# Fitting a nanobody to a charged strand and loop on a putative zinc protease

Charged side chains on a protein surface are already well solvated, so a binder that covers them must replace the water it displaces with polar partners of its own. That was the problem posed by this site on a putative ATP-dependent zinc protease domain-containing protein from Actinomycetota, where an acidic loop lies beside strands bearing both charged and nonpolar groups. All structures and binding effects described here were predicted by computation, and none was measured.

Target sequence: MNSLEPIGWREWVALPEFDVPWTKAKIDTGARTSSLHAEEIEVHGDRVQFTITPWQGSELDSVRVDADVLEWRIVRSSSGYAEERPTILTDITIRDRSLPIELTLTQRHQMGFRMLVGREAIRTTFLVDPSRSYLGARPPKELRKRNRVSDEDE

Starting nanobody: QVQLVESGGGSVQAGGSLRLSCAASGSPLSDYNVGWFRQAPGKEREGVAALKTREGRTYYANSVKGRFTVSLDNAKNTVYLQMNSLKPEDTALYYCAATTLHSRNMLSVSLYDYWGQGTQVTVSA

Modelled complex:
């Protein structure tokens, strides 16, 4: 028997290789690949350093990361402006499933979400239920309060 | 800035054990991720073991897995490398190193900014 596990249109996810246990992701089936809002992106040869700020309402728990650049991708904004962005390879945990993903790093227009999860990351594992949110694990209540997680995202 | 001093090296027969120490000063090691590295004559420095001090996650090179154990004593601000079942190919100058960076591969030399001077380990057949 082969069935896809349901996930909501948004989920709390982990990036365990970077010691980020909680960040909010939008499941974006309109995008093939995934993206991550990163700050202070610094490229050094074929490596990139950047900061992950996991919480929307707080700068707590920020992590400085060093990763290999997998490739450079040209990405177009909704306004049509093209830019070259570095892409890295890492694992994501969604609903207790750890999966490899390619993450394109961006500093622009990540409104409400640190991460957009594209269809390549989910296509063999998950089915998206657009009527539901946060079907997986959620941050502990104390952590949500400290980091000003809104009631809508609880 | 953190300063690192290794000790505990020496000569031992194959199959023996040694425990290396890396004493830190200037900053608590709990603010860093710590790695052990080694360099044999004529070879590149290579990662041996690493520890994310706050998360407790450990990393080991395949060549030492099951034989070496990294651990932290916060009270002494010291990281240890317990080396068991030593082989002649473990002969090298061993270094302790520290970084604030997080990576998929914590055994990469390029991640580490702070280094000790090293302690020699010699394993005779």

Residues are numbered sequentially along each chain, without an antibody numbering scheme.

In the starting model, the binder's CDR2 faced the target loop. Lys52 formed a salt bridge with target Asp19 and hydrogen-bonded to the Glu17 backbone, Glu55 lay against Asp19, and Arg57 bonded to the Pro16 backbone. CDR3 ran along the target strand from Val63 to Asp66. This design was the first lead, and each mutant was built on, and compared with, the current lead.

## Ser103→Leu/Leu111→Ile

This pair was predicted to be very harmful. Binder Ser103 had hydrogen-bonded to the backbone of target Asp66, while Leu111 rested against the same residue. Leucine has no hydroxyl and isoleucine branches closer to the main chain, but the mutant gave no reliable binding pose, and either change could have been responsible.

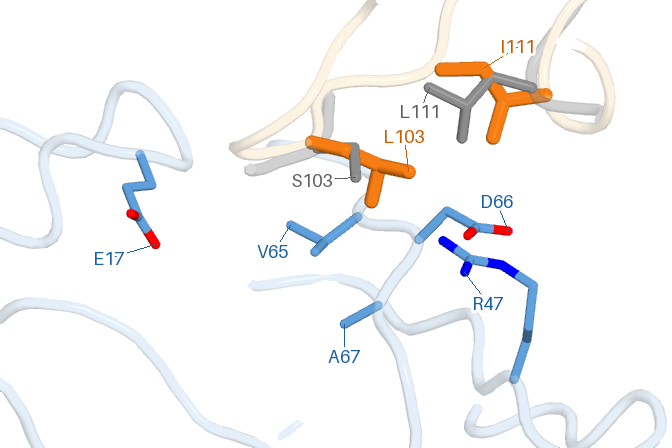
Ser103→Leu/Leu111→Ile overlaid on the earlier pose near target Arg47 and Asp66, with old side chains gray, new ones orange and target residues blue. Only one of the repeated predictions is pictured each time, with dashes for its possible hydrogen bonds; only those that persist from model to model count as bonds in the text.

## His102→Arg/Arg104→Asp

The modelled interaction stayed about as strong. Binder His102 had hydrogen-bonded to target Asp19 and paired its backbone with Arg64 and Asp66; arginine kept the pairing and formed a salt bridge with Asp19. Binder Asp104 gave up the salt bridge to target Glu17 and put negative charge near Glu17 and Asp68. Gains and losses may have cancelled, and the lead was unchanged.

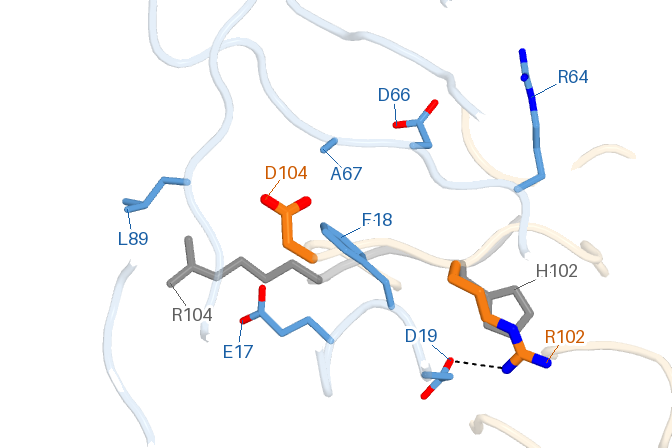
His102→Arg/Arg104→Asp beside target Glu17, Asp19, Arg64 and Asp66.

## Lys52→Arg

This substitution was predicted to be harmless, though no improvement, and was not kept. Arginine preserved the bond to the target's Glu17 backbone and the salt bridge with Asp19, adding some packing, while binder Arg54 reached the backbone of target Ser62. Either cation apparently served.

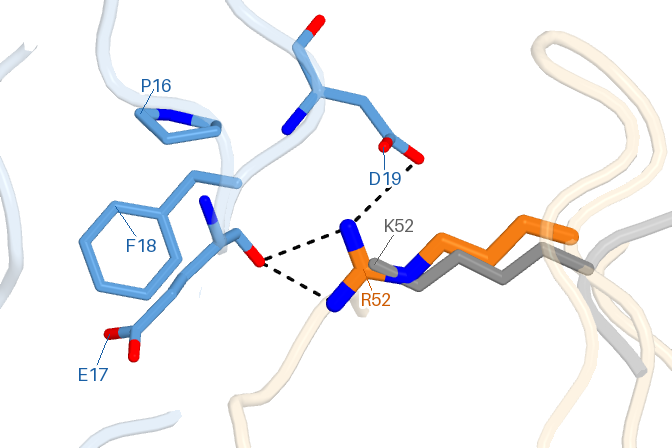
Lys52→Arg at the target loop from Pro16 to Asp19.

## Ser103→Asp

Aspartate was expected to hurt badly, and no dependable pose emerged. Serine's hydroxyl can donate a hydrogen bond, whereas a carboxylate cannot and would bring negative charge toward target Asp66. The small hydroxyl therefore seemed important.

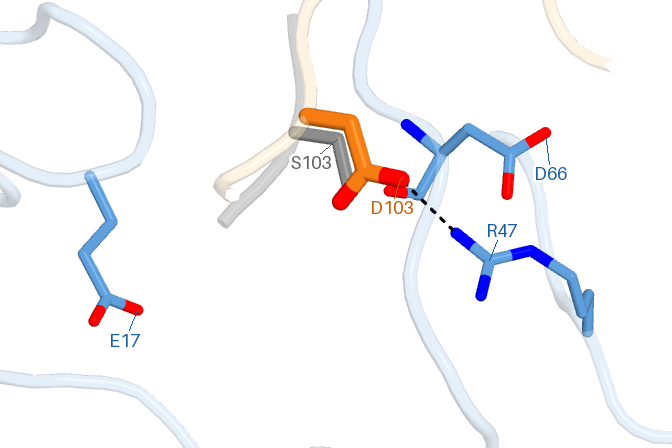
Ser103→Asp near target Glu17, Arg47 and Asp66.

## Arg104→Tyr/Leu111→Asn

Together these were predicted to destabilize the complex severely. They replaced the binder's arginine against target Glu17 and Leu89 with a rigid ring, and its leucine against Asp66 with a polar amide. With no trustworthy pose, their effects could not be separated.

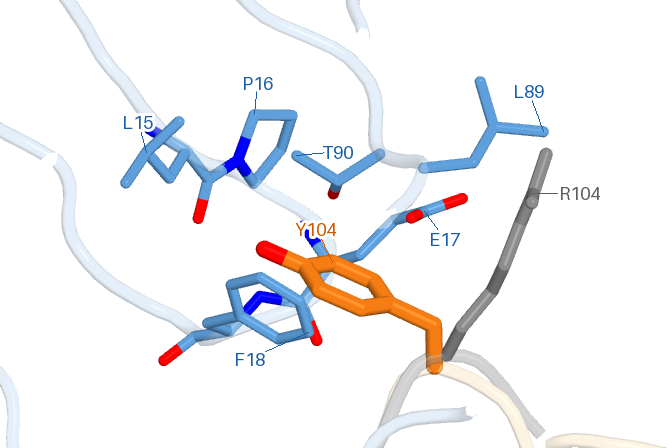
Arg104→Tyr overlaid on the earlier pose near target Glu17, Phe18 and Leu89.

## Leu111→Glu

The modelled interaction became far weaker, with no convincing pose. Binder Leu111 had covered part of target Asp66, so glutamate probably traded useful packing for repulsion between carboxylates.

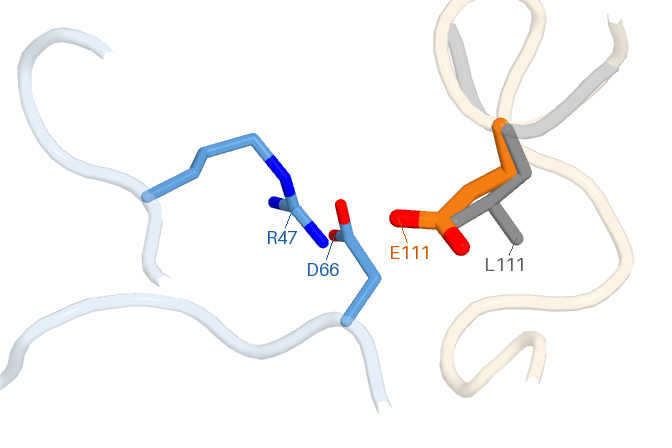
Leu111→Glu overlaid on the earlier pose beside target Arg47 and Asp66.

## Arg104→Ala

Alanine was predicted to be very helpful, and this mutant became the current lead. It still touched target Glu17 but lost the salt bridge and the contact with Leu89, so the contacts alone did not explain the gain. Perhaps the bulky guanidinium group cost more to accommodate and desolvate than its salt bridge repaid.

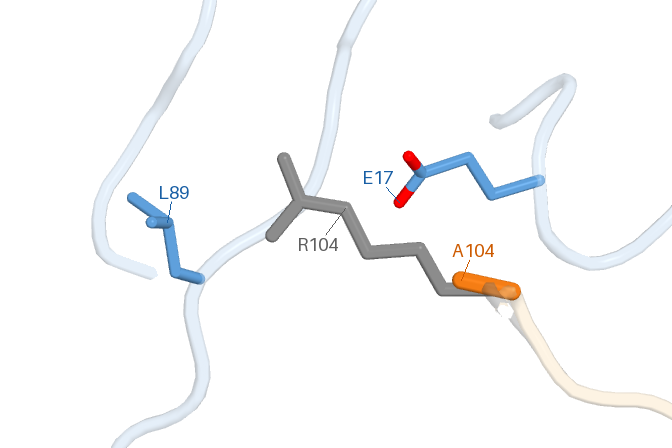
Arg104→Ala facing target Glu17 and Leu89.

## Thr100→Ser/Leu101→Asp

This combination was expected to hurt greatly and could not be placed with confidence. Binder Thr100 had only grazed target Arg64, whereas Leu101 had packed against Gln49 and Arg64. Losing that nonpolar cover was the likelier cause, although neither substitution was tested alone.

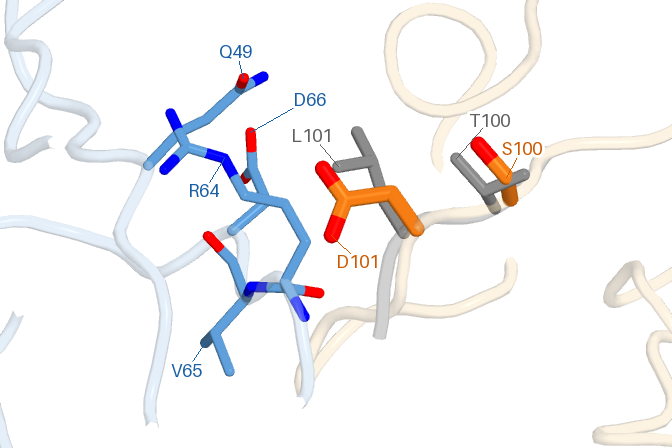
Thr100→Ser/Leu101→Asp overlaid on the earlier pose near target Gln49 and Arg64.

## Glu55→Lys/His102→Trp

A large destabilization was predicted, and the pose became uncertain. Lysine might have relieved the like-charge contact between binder Glu55 and target Asp19, but tryptophan may have been too large for histidine's place between Asp19 and Val63.

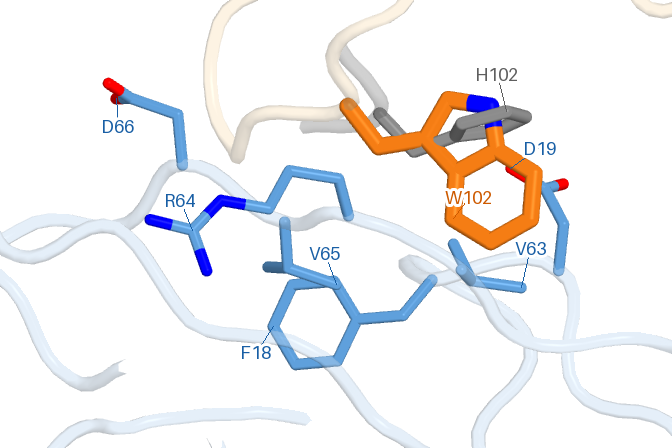
His102→Trp overlaid on the earlier pose among target Phe18, Asp19 and Val63.

## His102→Thr

The modelled interaction got weaker, so the lead stayed. Threonine retained the hydrogen bond to target Asp19 and the backbone pairing, but packed against Phe18 and Val65 instead of Asp19 and Val63. That exchange did not clearly account for the loss.

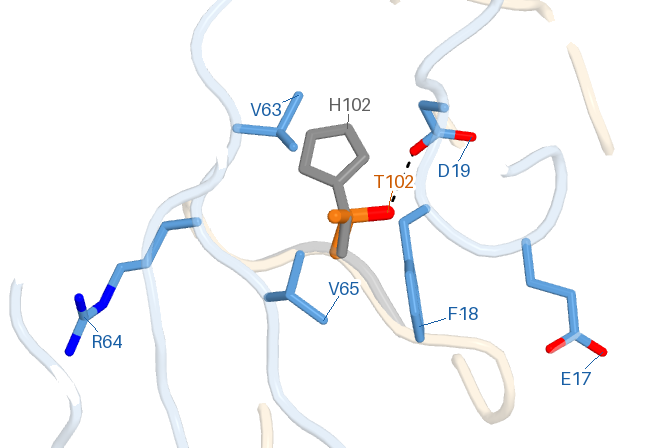
His102→Thr among target Phe18, Asp19, Val63 and Val65.

## Leu101→Asn/Ser103→Glu

These substitutions were predicted to be strongly harmful, leaving no credible pose. Asparagine offered less nonpolar surface to target Gln49 and Arg64, and glutamate replaced the binder's hydroxyl at Asp66 with an acid, as aspartate had earlier.

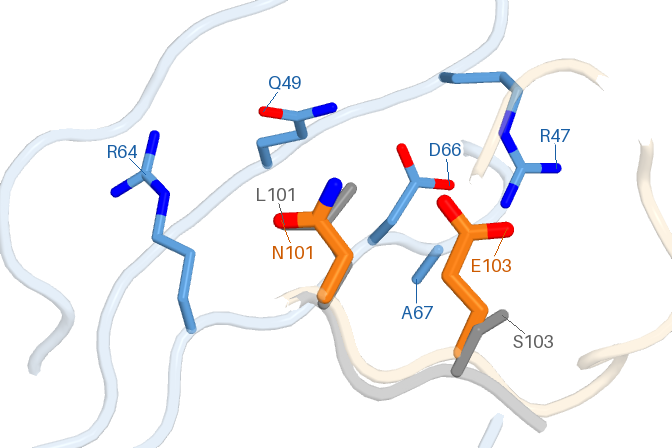
Leu101→Asn/Ser103→Glu overlaid on the earlier pose near target Gln49, Arg64 and Asp66.

## Leu101→Phe/Ala104→Trp

The two aromatics were expected to hurt severely. Binder Leu101 had fitted against target Gln49 and Arg64, and Ala104 against Glu17. Crowding at either position was plausible, but there was no reliable pose to confirm it.

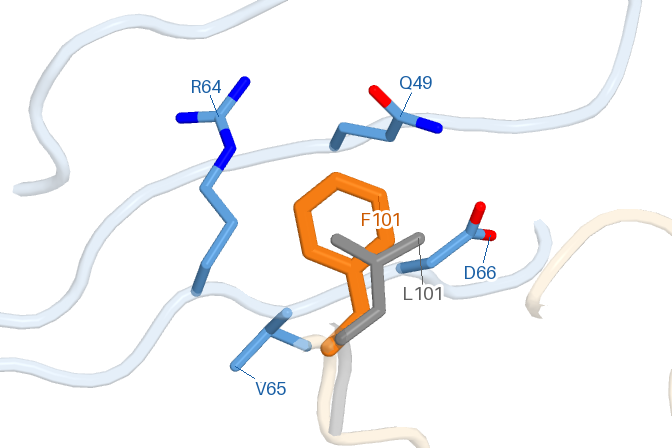
Leu101→Phe near target Gln49, Arg64 and Asp66.

## Ala104→Gly/Leu111→Thr

Here the modelled interaction weakened sharply, and the binder's placement was unresolved. Glycine removed the methyl group touching target Glu17 and may have loosened CDR3, while threonine offered less reach toward Asp66.

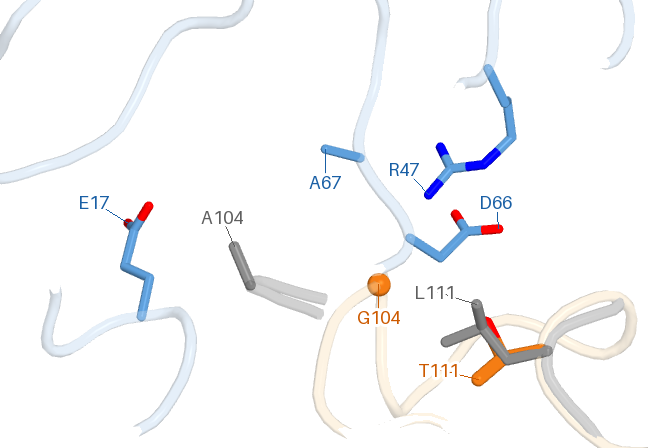
Ala104→Gly/Leu111→Thr overlaid on the earlier pose near target Glu17 and Asp66.

## Glu55→Thr/His102→Thr

This pair was predicted to stabilize the complex, and both substitutions were carried forward. Binder Thr55 still packed against target Asp19, now without a competing negative charge. Thr102 kept its Asp19 hydrogen bond and backbone pairing while touching target Phe18, Val63 and Val65. Because His102→Thr alone had been predicted to hurt the same lead, the benefit pointed to Glu55→Thr, probably through relief of repulsion.

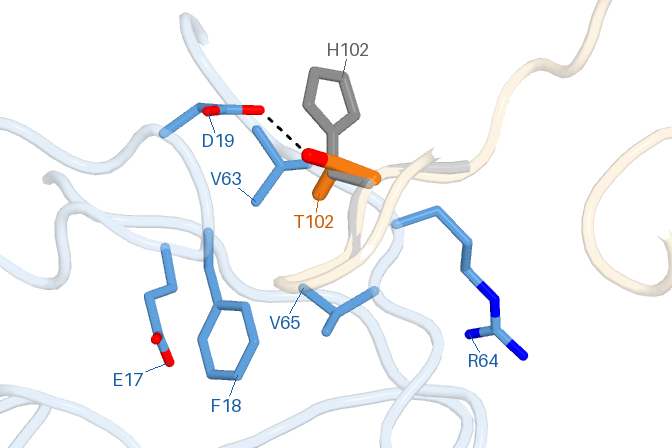
His102→Thr, from the double mutant, beside target Phe18, Asp19, Val63 and Val65.

## Leu111→Val

Valine was predicted to be harmful and was dropped. One carbon shorter than leucine, it scarcely reached target Asp66, suggesting that this binder position needed length as well as nonpolar character.

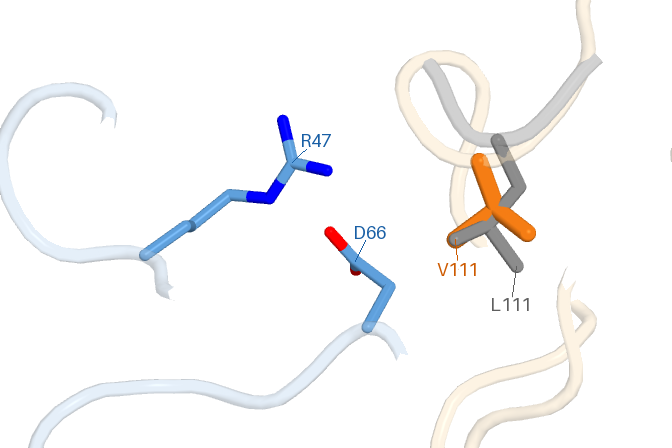
Leu111→Val beside target Arg47 and Asp66.

## Lys52→Arg/Ser103→Thr

Although both were conservative, these substitutions were predicted to destabilize the complex greatly, and no firm pose remained. Arg52 had been tolerated at the target's acidic loop in an earlier lead, which cast suspicion on Thr103. Its extra methyl group may have disturbed the hydroxyl's approach to the backbone of target Asp66.

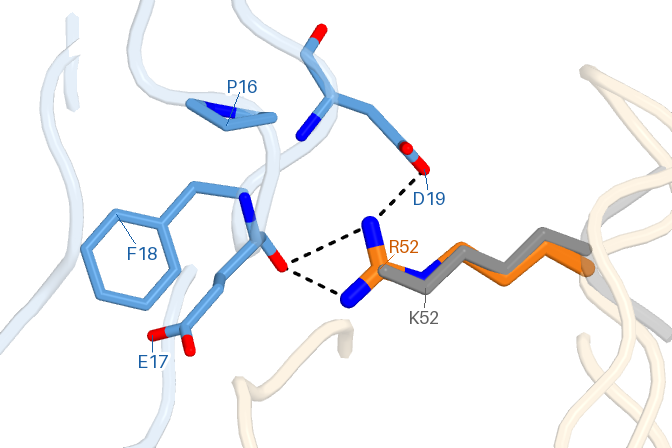
Lys52→Arg, from the double mutant, near target Glu17 and Asp19.

## Thr102→Phe/Ala104→Arg

The modelled interaction got much weaker. Binder Phe102 kept the backbone pairing but could not hydrogen-bond to target Asp19, which bonded to binder Thr55 instead. Arg104 regained its salt bridge with target Glu17 and its contact with Leu89, while binder Leu101 lost touch with target Gln49. The result fitted the earlier preference for alanine over arginine, though phenylalanine may have contributed.

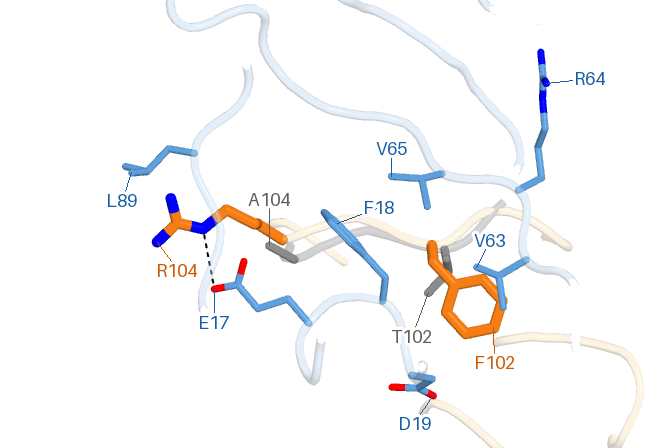
Thr102→Phe/Ala104→Arg among target Glu17, Phe18, Asp19 and Leu89.

## Thr100→Lys/Ala104→Lys

The two lysines were expected to help, and this mutant became the lead. Binder Lys100, like threonine, only brushed target Arg64. Lys104 kept the packing against target Glu17 and added a hydrogen bond to the Leu89 backbone, perhaps because its slimmer tip fitted better than arginine's. That bond was a plausible source of the gain, but added positive charge from either lysine could also have mattered.

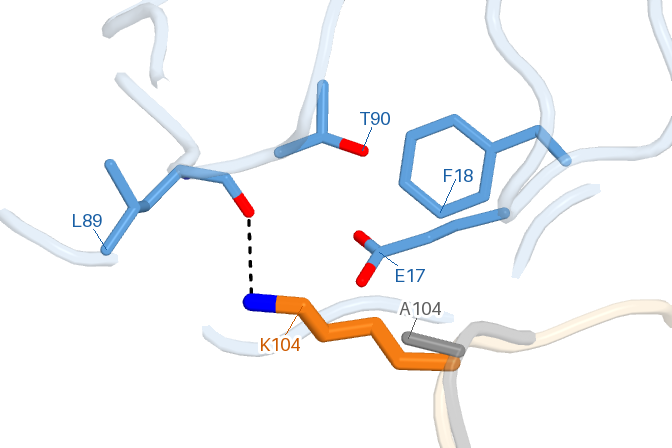
Ala104→Lys near target Glu17, Leu89 and Thr90.

## What this target wants from a binder

The best design carried Glu55→Thr/Thr100→Lys/His102→Thr/Arg104→Lys. Its interface was confidently modelled, and it was predicted to bind far better than the starting nanobody.

Final nanobody: QVQLVESGGGSVQAGGSLRLSCAASGSPLSDYNVGWFRQAPGKEREGVAALKTRTGRTYYANSVKGRFTVSLDNAKNTVYLQMNSLKPEDTALYYCAATKLTSKNMLSVSLYDYWGQGTQVTVSA

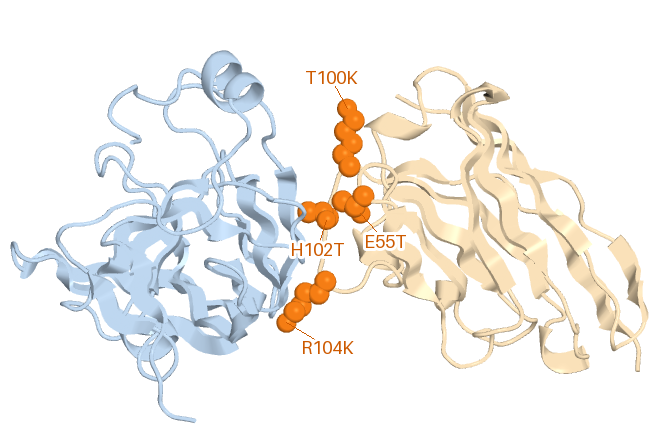
The whole final complex, with the target pale blue, the binder pale orange and side chains that differ from the start as orange spheres.

At the target's acidic loop, the predictions favor a cation at binder position 52 to pair with Asp19, and neutral threonine over glutamate at 55. Along the strand, they favor backbone pairing from binder position 102 to target Arg64 and Asp66, with a side chain that can also bond to Asp19. Threonine served there when accompanied by Thr55.

They also favor keeping binder Ser103 for the backbone of target Asp66, Leu111 against that same residue, and Leu101 against Gln49 and Arg64. At binder position 104, alanine was preferred to arginine, and lysine reaching the target's Leu89 backbone did better still when paired with Lys100.

The predictions argue against acids at binder positions 103 and 111 and against shortening Leu111. Aromatics at 101, 102 or 104 also look risky, although they appeared only in double mutants. A salt bridge did not guarantee stronger predicted binding at this site, where fit and the avoidance of like charges seemed to count for more.